The starting design was a 113-residue nanobody set against a helical face of its target, an HPt domain-containing protein from Desulfovibrionaceae.

Target sequence: MEKNMDFIDGSERFDLQSALDRFSGDHELLEEAISIFKEEAVKHLEGIQANMDQNELKIISEKAHTLKGECGAVGAVKAQAISLTVEKSANGGDFVEVQKLFPLLEKEILLAIKLLPEVRKQLNS

Starting nanobody: QVQLQESGGGLVQPGGSLRLSCAASGTFFSSSDMGWYRQAPGKERELVASIDSDGNTNYAESVEGRFTISRDNVKNTLYLQMNSLKPEDTAMYYCRDDIFESWGQGTQVTVSS

The two are predicted to dock like this:
Amino acid sequence: MEKNMDFIDGSERFDLQSALDRFSGDHELLEEAISIFKEEAVKHLEGIQANMDQNELKIISEKAHTLKGECGAVGAVKAQAISLTVEKSANGGDFVEVQKLFPLLEKEILLAIKLLPEVRKQLNS
Amino acid sequence: QVQLQESGGGLVQPGGSLRLSCAASGTFFSSSDMGWYRQAPGKERELVASIDSDGNTNYAESVEGRFTISRDNVKNTLYLQMNSLKPEDTAMYYCRDDIFESWGQGTQVTVSS
């Protein structure tokens, strides 16, 4: 973990510069990826919520895994870290931890949807 | 994702009051930013009041002090309390989820002398 900016317990929410670099500096491609993220991430978040049951932890883990990848693609690094923790907790059978984490994941996904377009506009090439 | 249904509009005399409600169905209301907008005939739709997920509010200058936006995250309902109504407040009022850019169908408010 980077010493001065901890993705899990730090204030840094986004790393769009790394996302932009993965798109070879192409702002239009990143903008399109953020638009896709808005729809797809919500689908997987809804899937976790709808399956919030101790007997559905495998489904929760699979959706958290996909959501982690979606967050990473657009630089939603805090949401990505929480998605990873949900995936691991679900794989480990820890439903109580999944229940505790879900409101945090929900908040960070919606913040990403709200803020990623504005943060992208503030990037230099 | 979020479906929104307004109610509480109607005909009222100047100086009267109305309370608009917006029932949200779907997911994530408590984490979303919400707003009331209005559109009078022949005019652009305009923001009336907004409330974010932390409860911070903003108001259009024309309604500040007379209108109050609030939310009930248990009932997934957005409210607009409208006091001291004026004919200029006559419009179709819309509830909006500002994060998902979803609109309700609107409820008519008519203030006539």

Numbering is sequential along each chain and follows no antibody scheme. All structures and effects on binding described here were computed, and are plausible estimates rather than measurements.

In the binder's first recognition loop, CDR1, Phe28 lay against target Leu45, Glu46, Gln49, Glu106 and Leu110, Ser31 hydrogen-bonded to target Glu106, and Asp33 formed a salt bridge with target Lys114. Asp54 of CDR2 paired with target Lys107. From CDR3, Ile99 rested on target Leu110, Ile113 and Lys114, and Phe100 on target Val42 and Leu110. Each design was made from, and compared with, the best one so far, called the reference.

## Design 1: N58K

Relative to the starting design, N58K was predicted to favor complex formation. This CDR2 position made no lasting target contact as either asparagine or the positively charged lysine, so the contacts did not explain the gain. The variant became the reference.

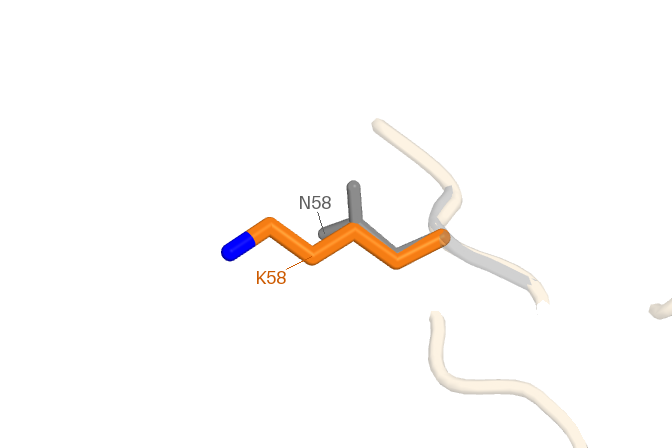
N58K, with no target residue near enough to draw; close-ups show the old side chain in gray, the new in orange and target residues in blue. Dashes in these pictures mark polar contacts in a single prediction; a bond that most other predictions lack is treated as absent in the text.

## Design 2: D98I

D98I left the binder's predicted hold on the target far looser than in the reference. Asp98 of CDR3 had no steady partner on the target, yet the variant could not be placed with confidence. Exchanging a charged side chain for a branched hydrophobic one may have disturbed the loop carrying Ile99 and Phe100. The mutation was dropped.

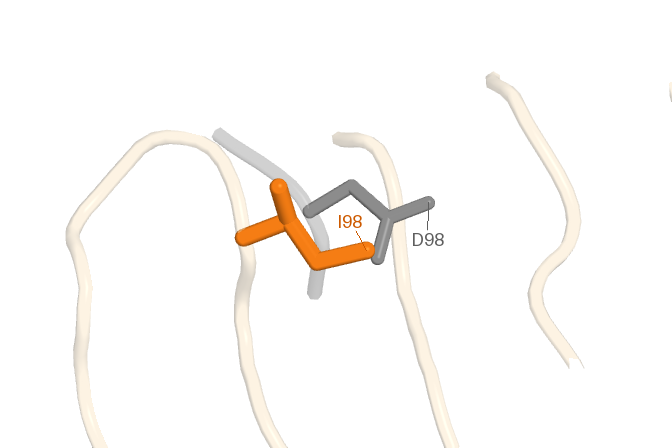
D98I, with no target residue close enough to show.

## Design 3: F28P/S30Y/S32V

Under F28P/S30Y/S32V, computed binding was far worse, and the reference stood. Binder Phe28 had covered target Leu45, Glu46, Glu106 and Leu110, while Ser30 and Ser32 only grazed target Glu106 and Leu110, respectively. No reliable complex emerged. Proline removes the aromatic surface and restricts the backbone, a plausible cause, although the two enlarged neighbors could also have contributed.

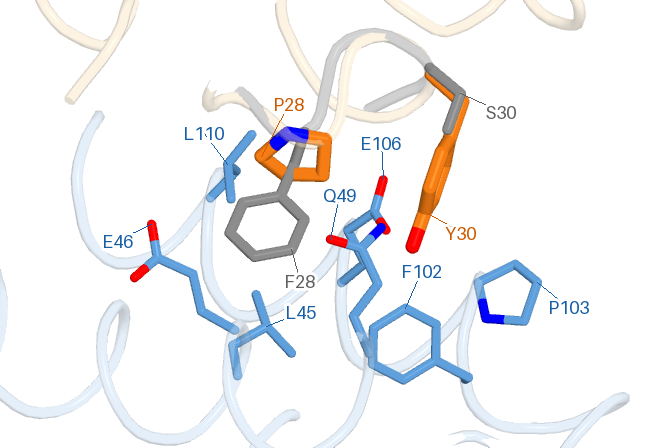
F28P and S30Y overlaid on the reference pose, near target Leu45, Glu46, Glu106 and Leu110.

## Design 4: G26A

The G26A variant showed greatly reduced predicted binding and was set aside. Gly26 of CDR1 had no regular target contact, and the variant's placement was uncertain, so the contacts offered no explanation. Glycine allows backbone angles that alanine resists, which might have mattered in this particular sequence.

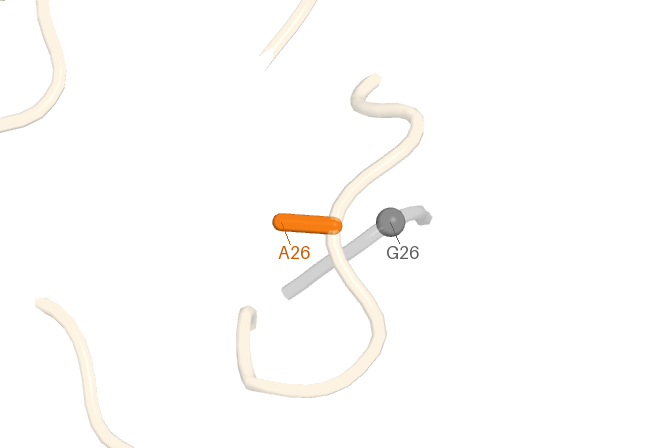
G26A, with no target residue within drawing range.

## Design 5: N56I

The N56I variant was expected to bind the target about as well as the reference. Neither the polar amide nor the hydrophobic isoleucine engaged the target steadily from this CDR2 position, consistent with a site outside the interface. Asn56 was retained.

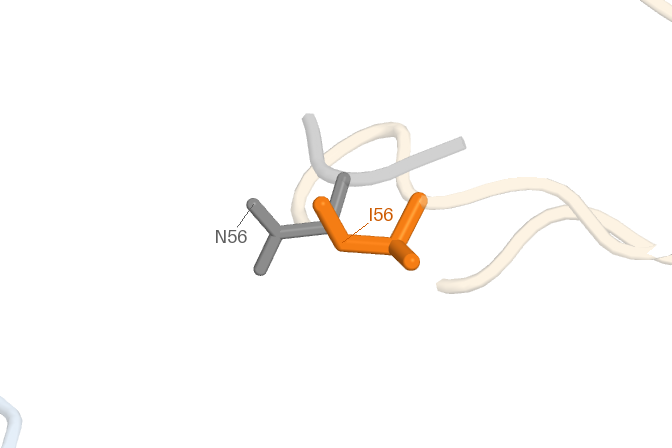
N56I, with no target residue near enough to appear.

## Design 6: S30K/I99Q/F100W

Against the target, the S30K/I99Q/F100W variant was predicted to perform far worse than the reference. Binder Ile99 and Phe100 had together covered target Val42, Leu110, Ile113 and Lys114, whereas Ser30 merely brushed target Glu106. The variant found no convincing orientation. Glutamine may have been too polar for this largely hydrophobic patch, or tryptophan too large, but the three effects could not be separated. None of the mutations was kept.

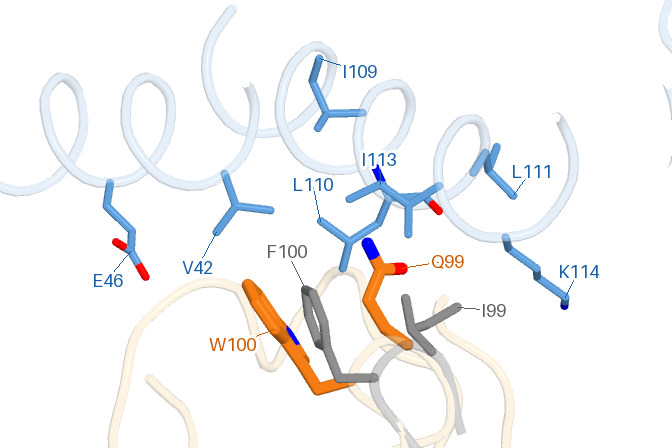
I99Q and F100W overlaid on the reference pose, near target Val42, Leu110, Ile113 and Lys114.

## Design 7: G26A/S53P/F100L

Relative to the reference, G26A/S53P/F100L was predicted to favor complex formation strongly. Where binder Phe100 had pressed on target Val42 and Leu110, the smaller Leu100 only skimmed Val42 and Ile113. Binder Pro53 lacked the serine's faint contact with target Lys107, and Ala26, like the glycine, had no steady partner. Elsewhere, binder Gln1 gained a backbone hydrogen bond to target Glu46, while binder Asp54 lost its salt bridge to target Lys107.

The nanobody may have settled into a better overall fit at the cost of some local contacts. G26A had been harmful alone, so its companions apparently changed or outweighed its effect. All three mutations entered the new reference.

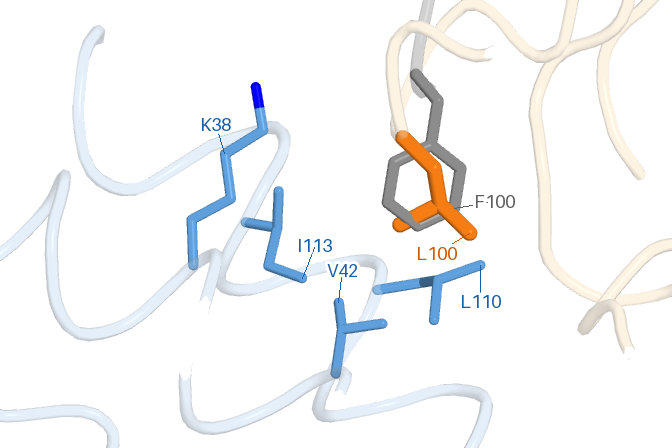
F100L beside target Lys38, Val42, Leu110 and Ile113.

## Design 8: F28R/S31I/E101D

F28R/S31I/E101D left the modelled hold on the target far looser, and the reference was kept. Three binder contacts were at stake: Phe28 against target Leu45 and Leu110, the Ser31 hydrogen bond to target Glu106, and a salt bridge from Glu101 of CDR3 to target Lys38. Arginine brings charge to the leucines, an isoleucine side chain cannot hydrogen-bond, and aspartate has a shorter reach. With no dependable pose, any of these remained a possible cause.

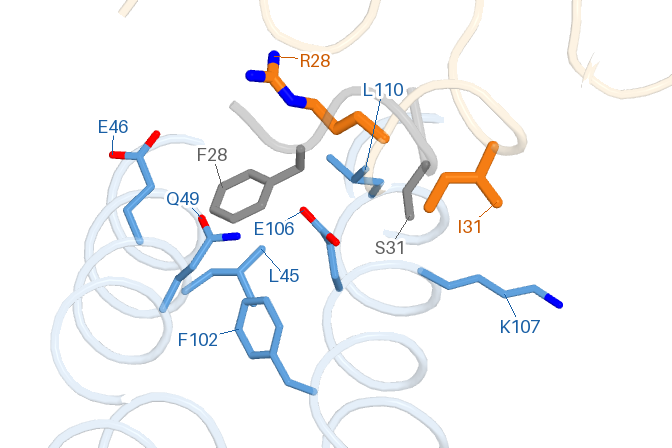
F28R and S31I near target Leu45, Glu46, Glu106 and Leu110.

## Design 9: S32F

Under S32F, predicted binding was far worse. Ser32 of CDR1 had lightly touched target Leu110, but a phenyl ring beside that leucine yielded no well-defined complex. There was probably too little room for it, either at the interface or within the loop. Serine stayed.

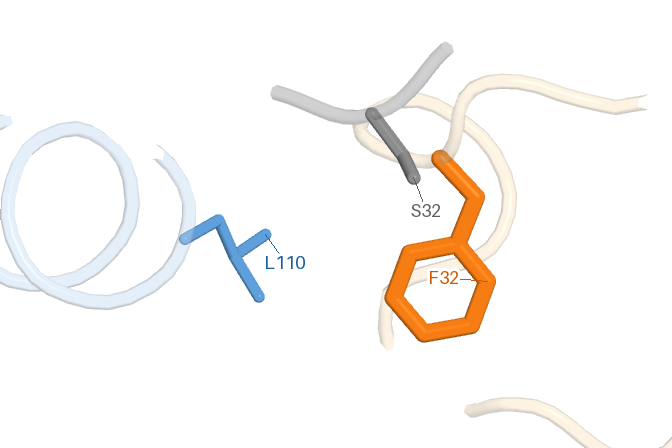
S32F next to target Leu110.

## Design 10: D98I

The D98I variant showed improved predicted binding and became the reference. Neither residue at binder position 98 held a target contact, and neighboring Ile99 ceased to rest on target Leu110, so the contacts did not account for the gain. The same mutation had been very damaging in design 2. Its effect evidently depended on the intervening G26A/S53P/F100L, perhaps through the nearby change in CDR3.

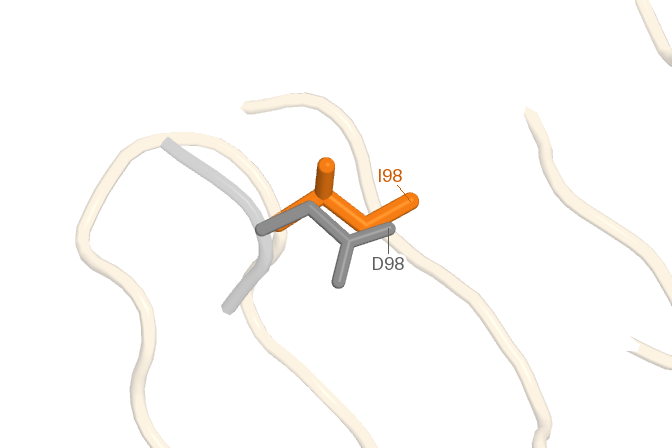
D98I, with no target residue close enough to draw.

## Design 11: K58E

The K58E variant was expected to bind about as well as the reference. Binder position 58 remained without a steady partner. Target Gln49 gained contact with binder Phe28 but lost a backbone hydrogen bond from binder Thr27. Since reversing the charge mattered so little, the earlier benefit of N58K was unlikely to reflect positive charge alone. Lys58 was retained.

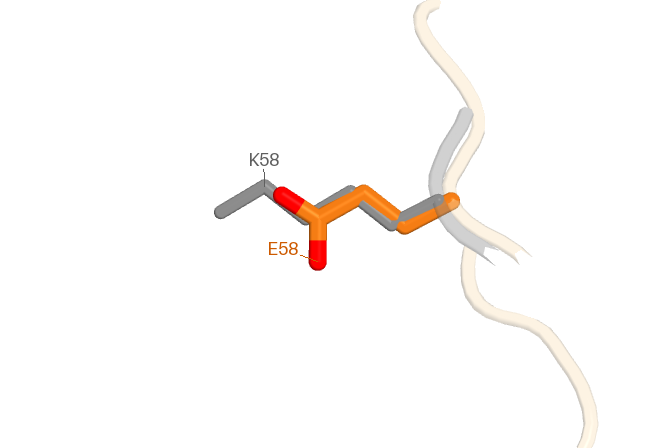
K58E, with no target residue within drawing range.

## Design 12: F28K/D33W/E101Y

Against the target, the F28K/D33W/E101Y variant was computed to perform far worse than the reference and was discarded. It removed the binder's Phe28 ring from the target leucines, along with the carboxylates that had paired with target Lys114 and Lys38. No trustworthy pose resulted, plausibly because hydrophobic packing and charge pairing were lost together.

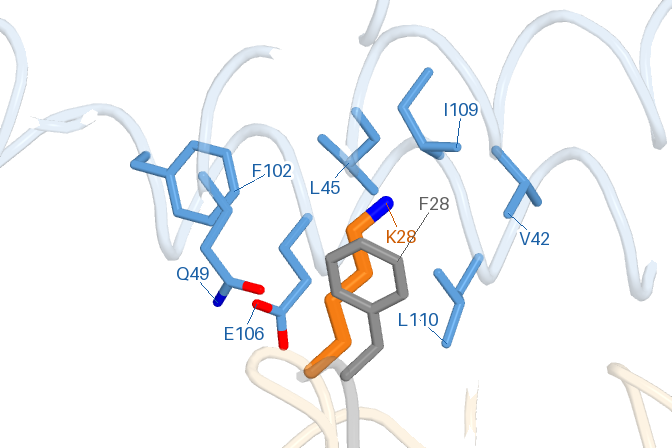
F28K overlaid on the reference pose, near target Leu45, Glu106 and Leu110.

## Design 13: S31F/S32V/E101Y

Relative to the reference, S31F/S32V/E101Y was predicted to disfavor complex formation strongly. The binder gave up the Ser31 hydroxyl near target Glu106 and the Glu101 charge opposite target Lys38, while Val32 added bulk where serine had grazed target Leu110. Lost polar pairing or crowding could have been responsible, but the complex was too uncertain to tell. The reference stood.

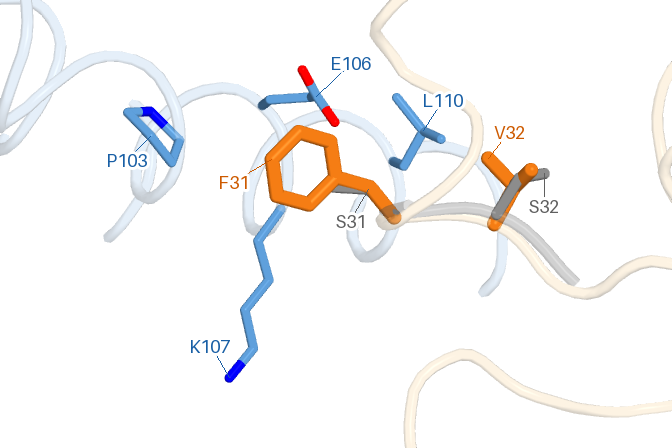
S31F and S32V overlaid on the reference pose, near target Pro103, Glu106, Lys107 and Leu110.

## Design 14: T27A/F28I/L100F

T27A/F28I/L100F left the computed hold far looser and was not carried forward. Thr27 of CDR1 had leaned on target Gln49 and made a backbone hydrogen bond to it, next to the broad contact of binder Phe28. Alanine and isoleucine offer less surface at these sites, while Phe100 restored bulk where leucine had skimmed target Val42 and Ile113. The variant had no clear placement, and the blame could not be divided.

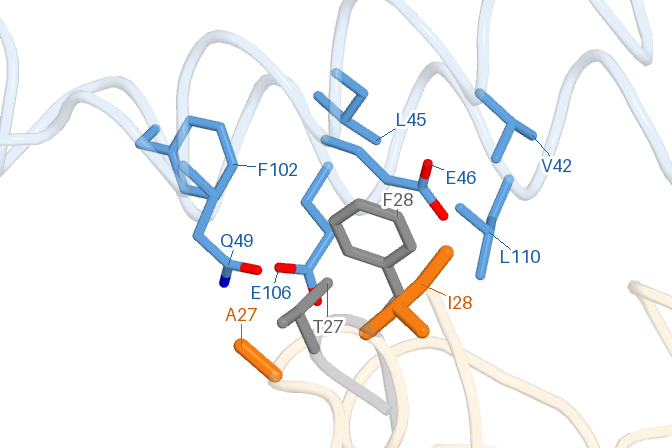
F28I and T27A overlaid on the reference pose, near target Leu45, Gln49, Glu106 and Leu110.

## Design 15: L100F

Under L100F alone, modelled binding was far worse. Binder Phe100 again lay against target Val42 and Leu110, and binder Phe28 gained contact with target Phe102, but the backbone hydrogen bond from binder Thr27 to target Gln49 disappeared. The larger ring may have shifted the binder and unseated part of CDR1. This reversal showed that leucine, which was kept, suited this background better, and suggested that F100L had contributed to design 7.

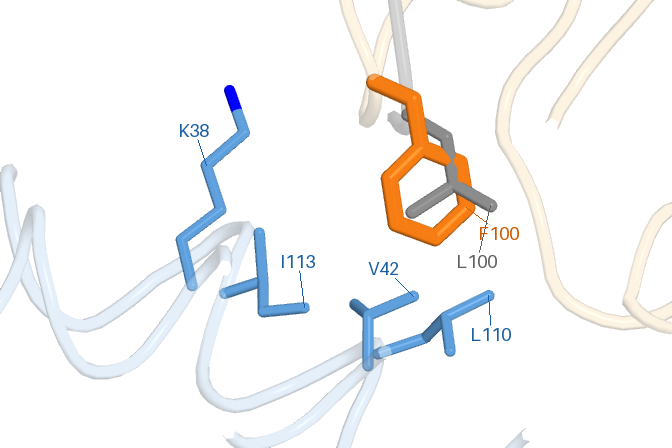
L100F beside target Lys38, Val42, Leu110 and Ile113.

## Design 16: F28Q

The F28Q variant showed sharply reduced predicted binding. The binder's ring had spanned target Leu45, Glu46, Glu106 and Leu110, and with glutamine no secure pose was found. A flexible polar amide was probably a poor match for the leucines and the aliphatic stems of the glutamates. This single mutation isolated the importance of Phe28, which was retained.

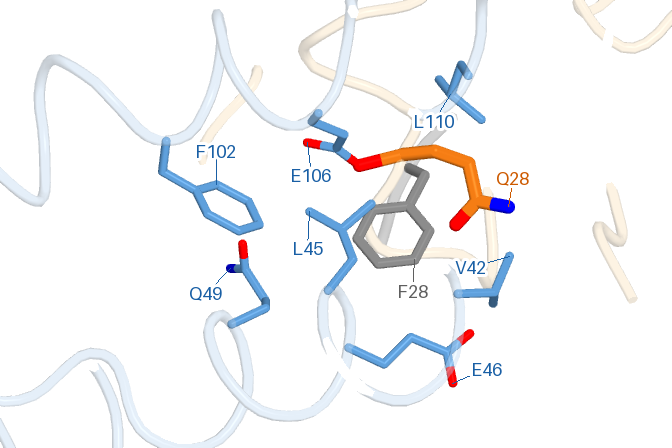
F28Q among target Leu45, Glu46, Glu106 and Leu110.

## Design 17: S32Y/D33E/E101R

The S32Y/D33E/E101R variant was expected to bind far worse, and the reference was kept. In the binder, Arg101 put a positive charge where glutamate had paired with target Lys38, Glu33 lengthened the partner of target Lys114, and Tyr32 added a ring near target Leu110. Repulsion and crowding were both plausible, the latter echoing S32F, but there was no reliable structure to distinguish them.

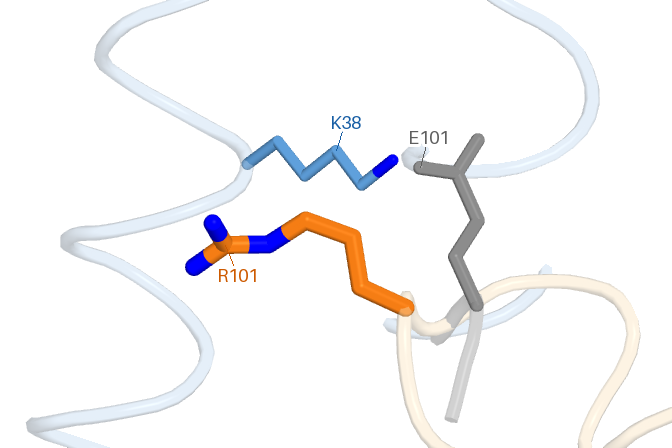
E101R overlaid on the reference pose, near target Lys38.

## Design 18: S32G/D33A/I99L

Against the target, the S32G/D33A/I99L variant was predicted to perform far worse than the reference. Binder Ala33 could not form the salt bridge to target Lys114, Leu99 reshaped the side chain that had rested on target Ile113 and Lys114, and Gly32 may have loosened CDR1. The pose was unresolved, no single cause could be assigned, and the mutations were dropped.

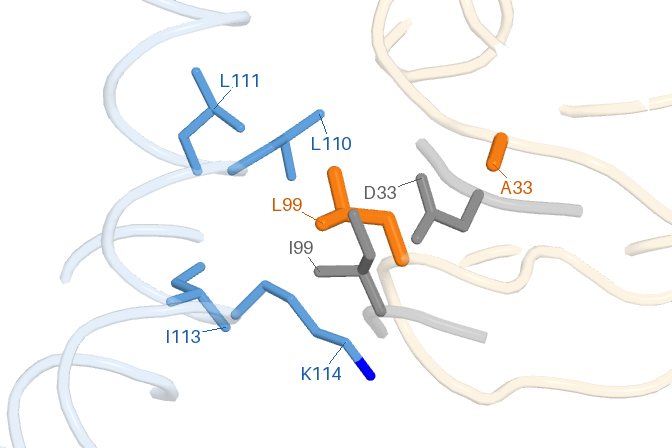
I99L and D33A near target Leu110, Leu111, Ile113 and Lys114.

## The final design

The best overall was design 10, carrying G26A/S53P/N58K/D98I/F100L. It was predicted to bind far better than the starting nanobody, and its interface was modelled with moderate confidence.

Final sequence: QVQLQESGGGLVQPGGSLRLSCAASATFFSSSDMGWYRQAPGKERELVASIDPDGNTKYAESVEGRFTISRDNVKNTLYLQMNSLKPEDTAMYYCRDIILESWGQGTQVTVSS

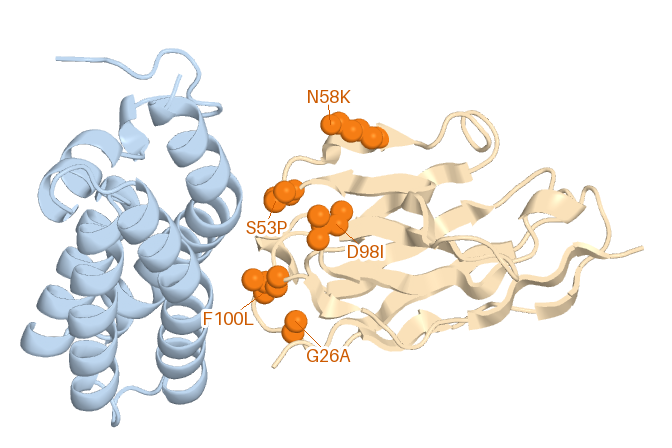
The final complex, with the target in pale blue, the binder in pale orange and side chains that differ from the start as orange spheres.

The predictions favored a binder with a hydrophobic center and matched polar edges. The center comprised the aromatic Phe28 on target Leu45 and Leu110, and the branched Ile99 on target Ile113 and Lys114. Around it, binder Thr27 made a backbone hydrogen bond to target Gln49, the small polar Ser31 bonded to target Glu106, and the acidic Asp33 and Glu101 paired with target Lys114 and Lys38. Of these binder residues, only Phe28 was mutated alone, so the case for the others rested on contacts and combined mutations.

The predictions also favored serine at binder position 32 and leucine at 100, and disfavored phenylalanine at either, a polar replacement for Phe28, and combinations that disturbed the salt bridges. More packing did not guarantee better predicted binding, and positions without steady target contact, such as binder 98, had to be judged afresh as the surrounding sequence changed.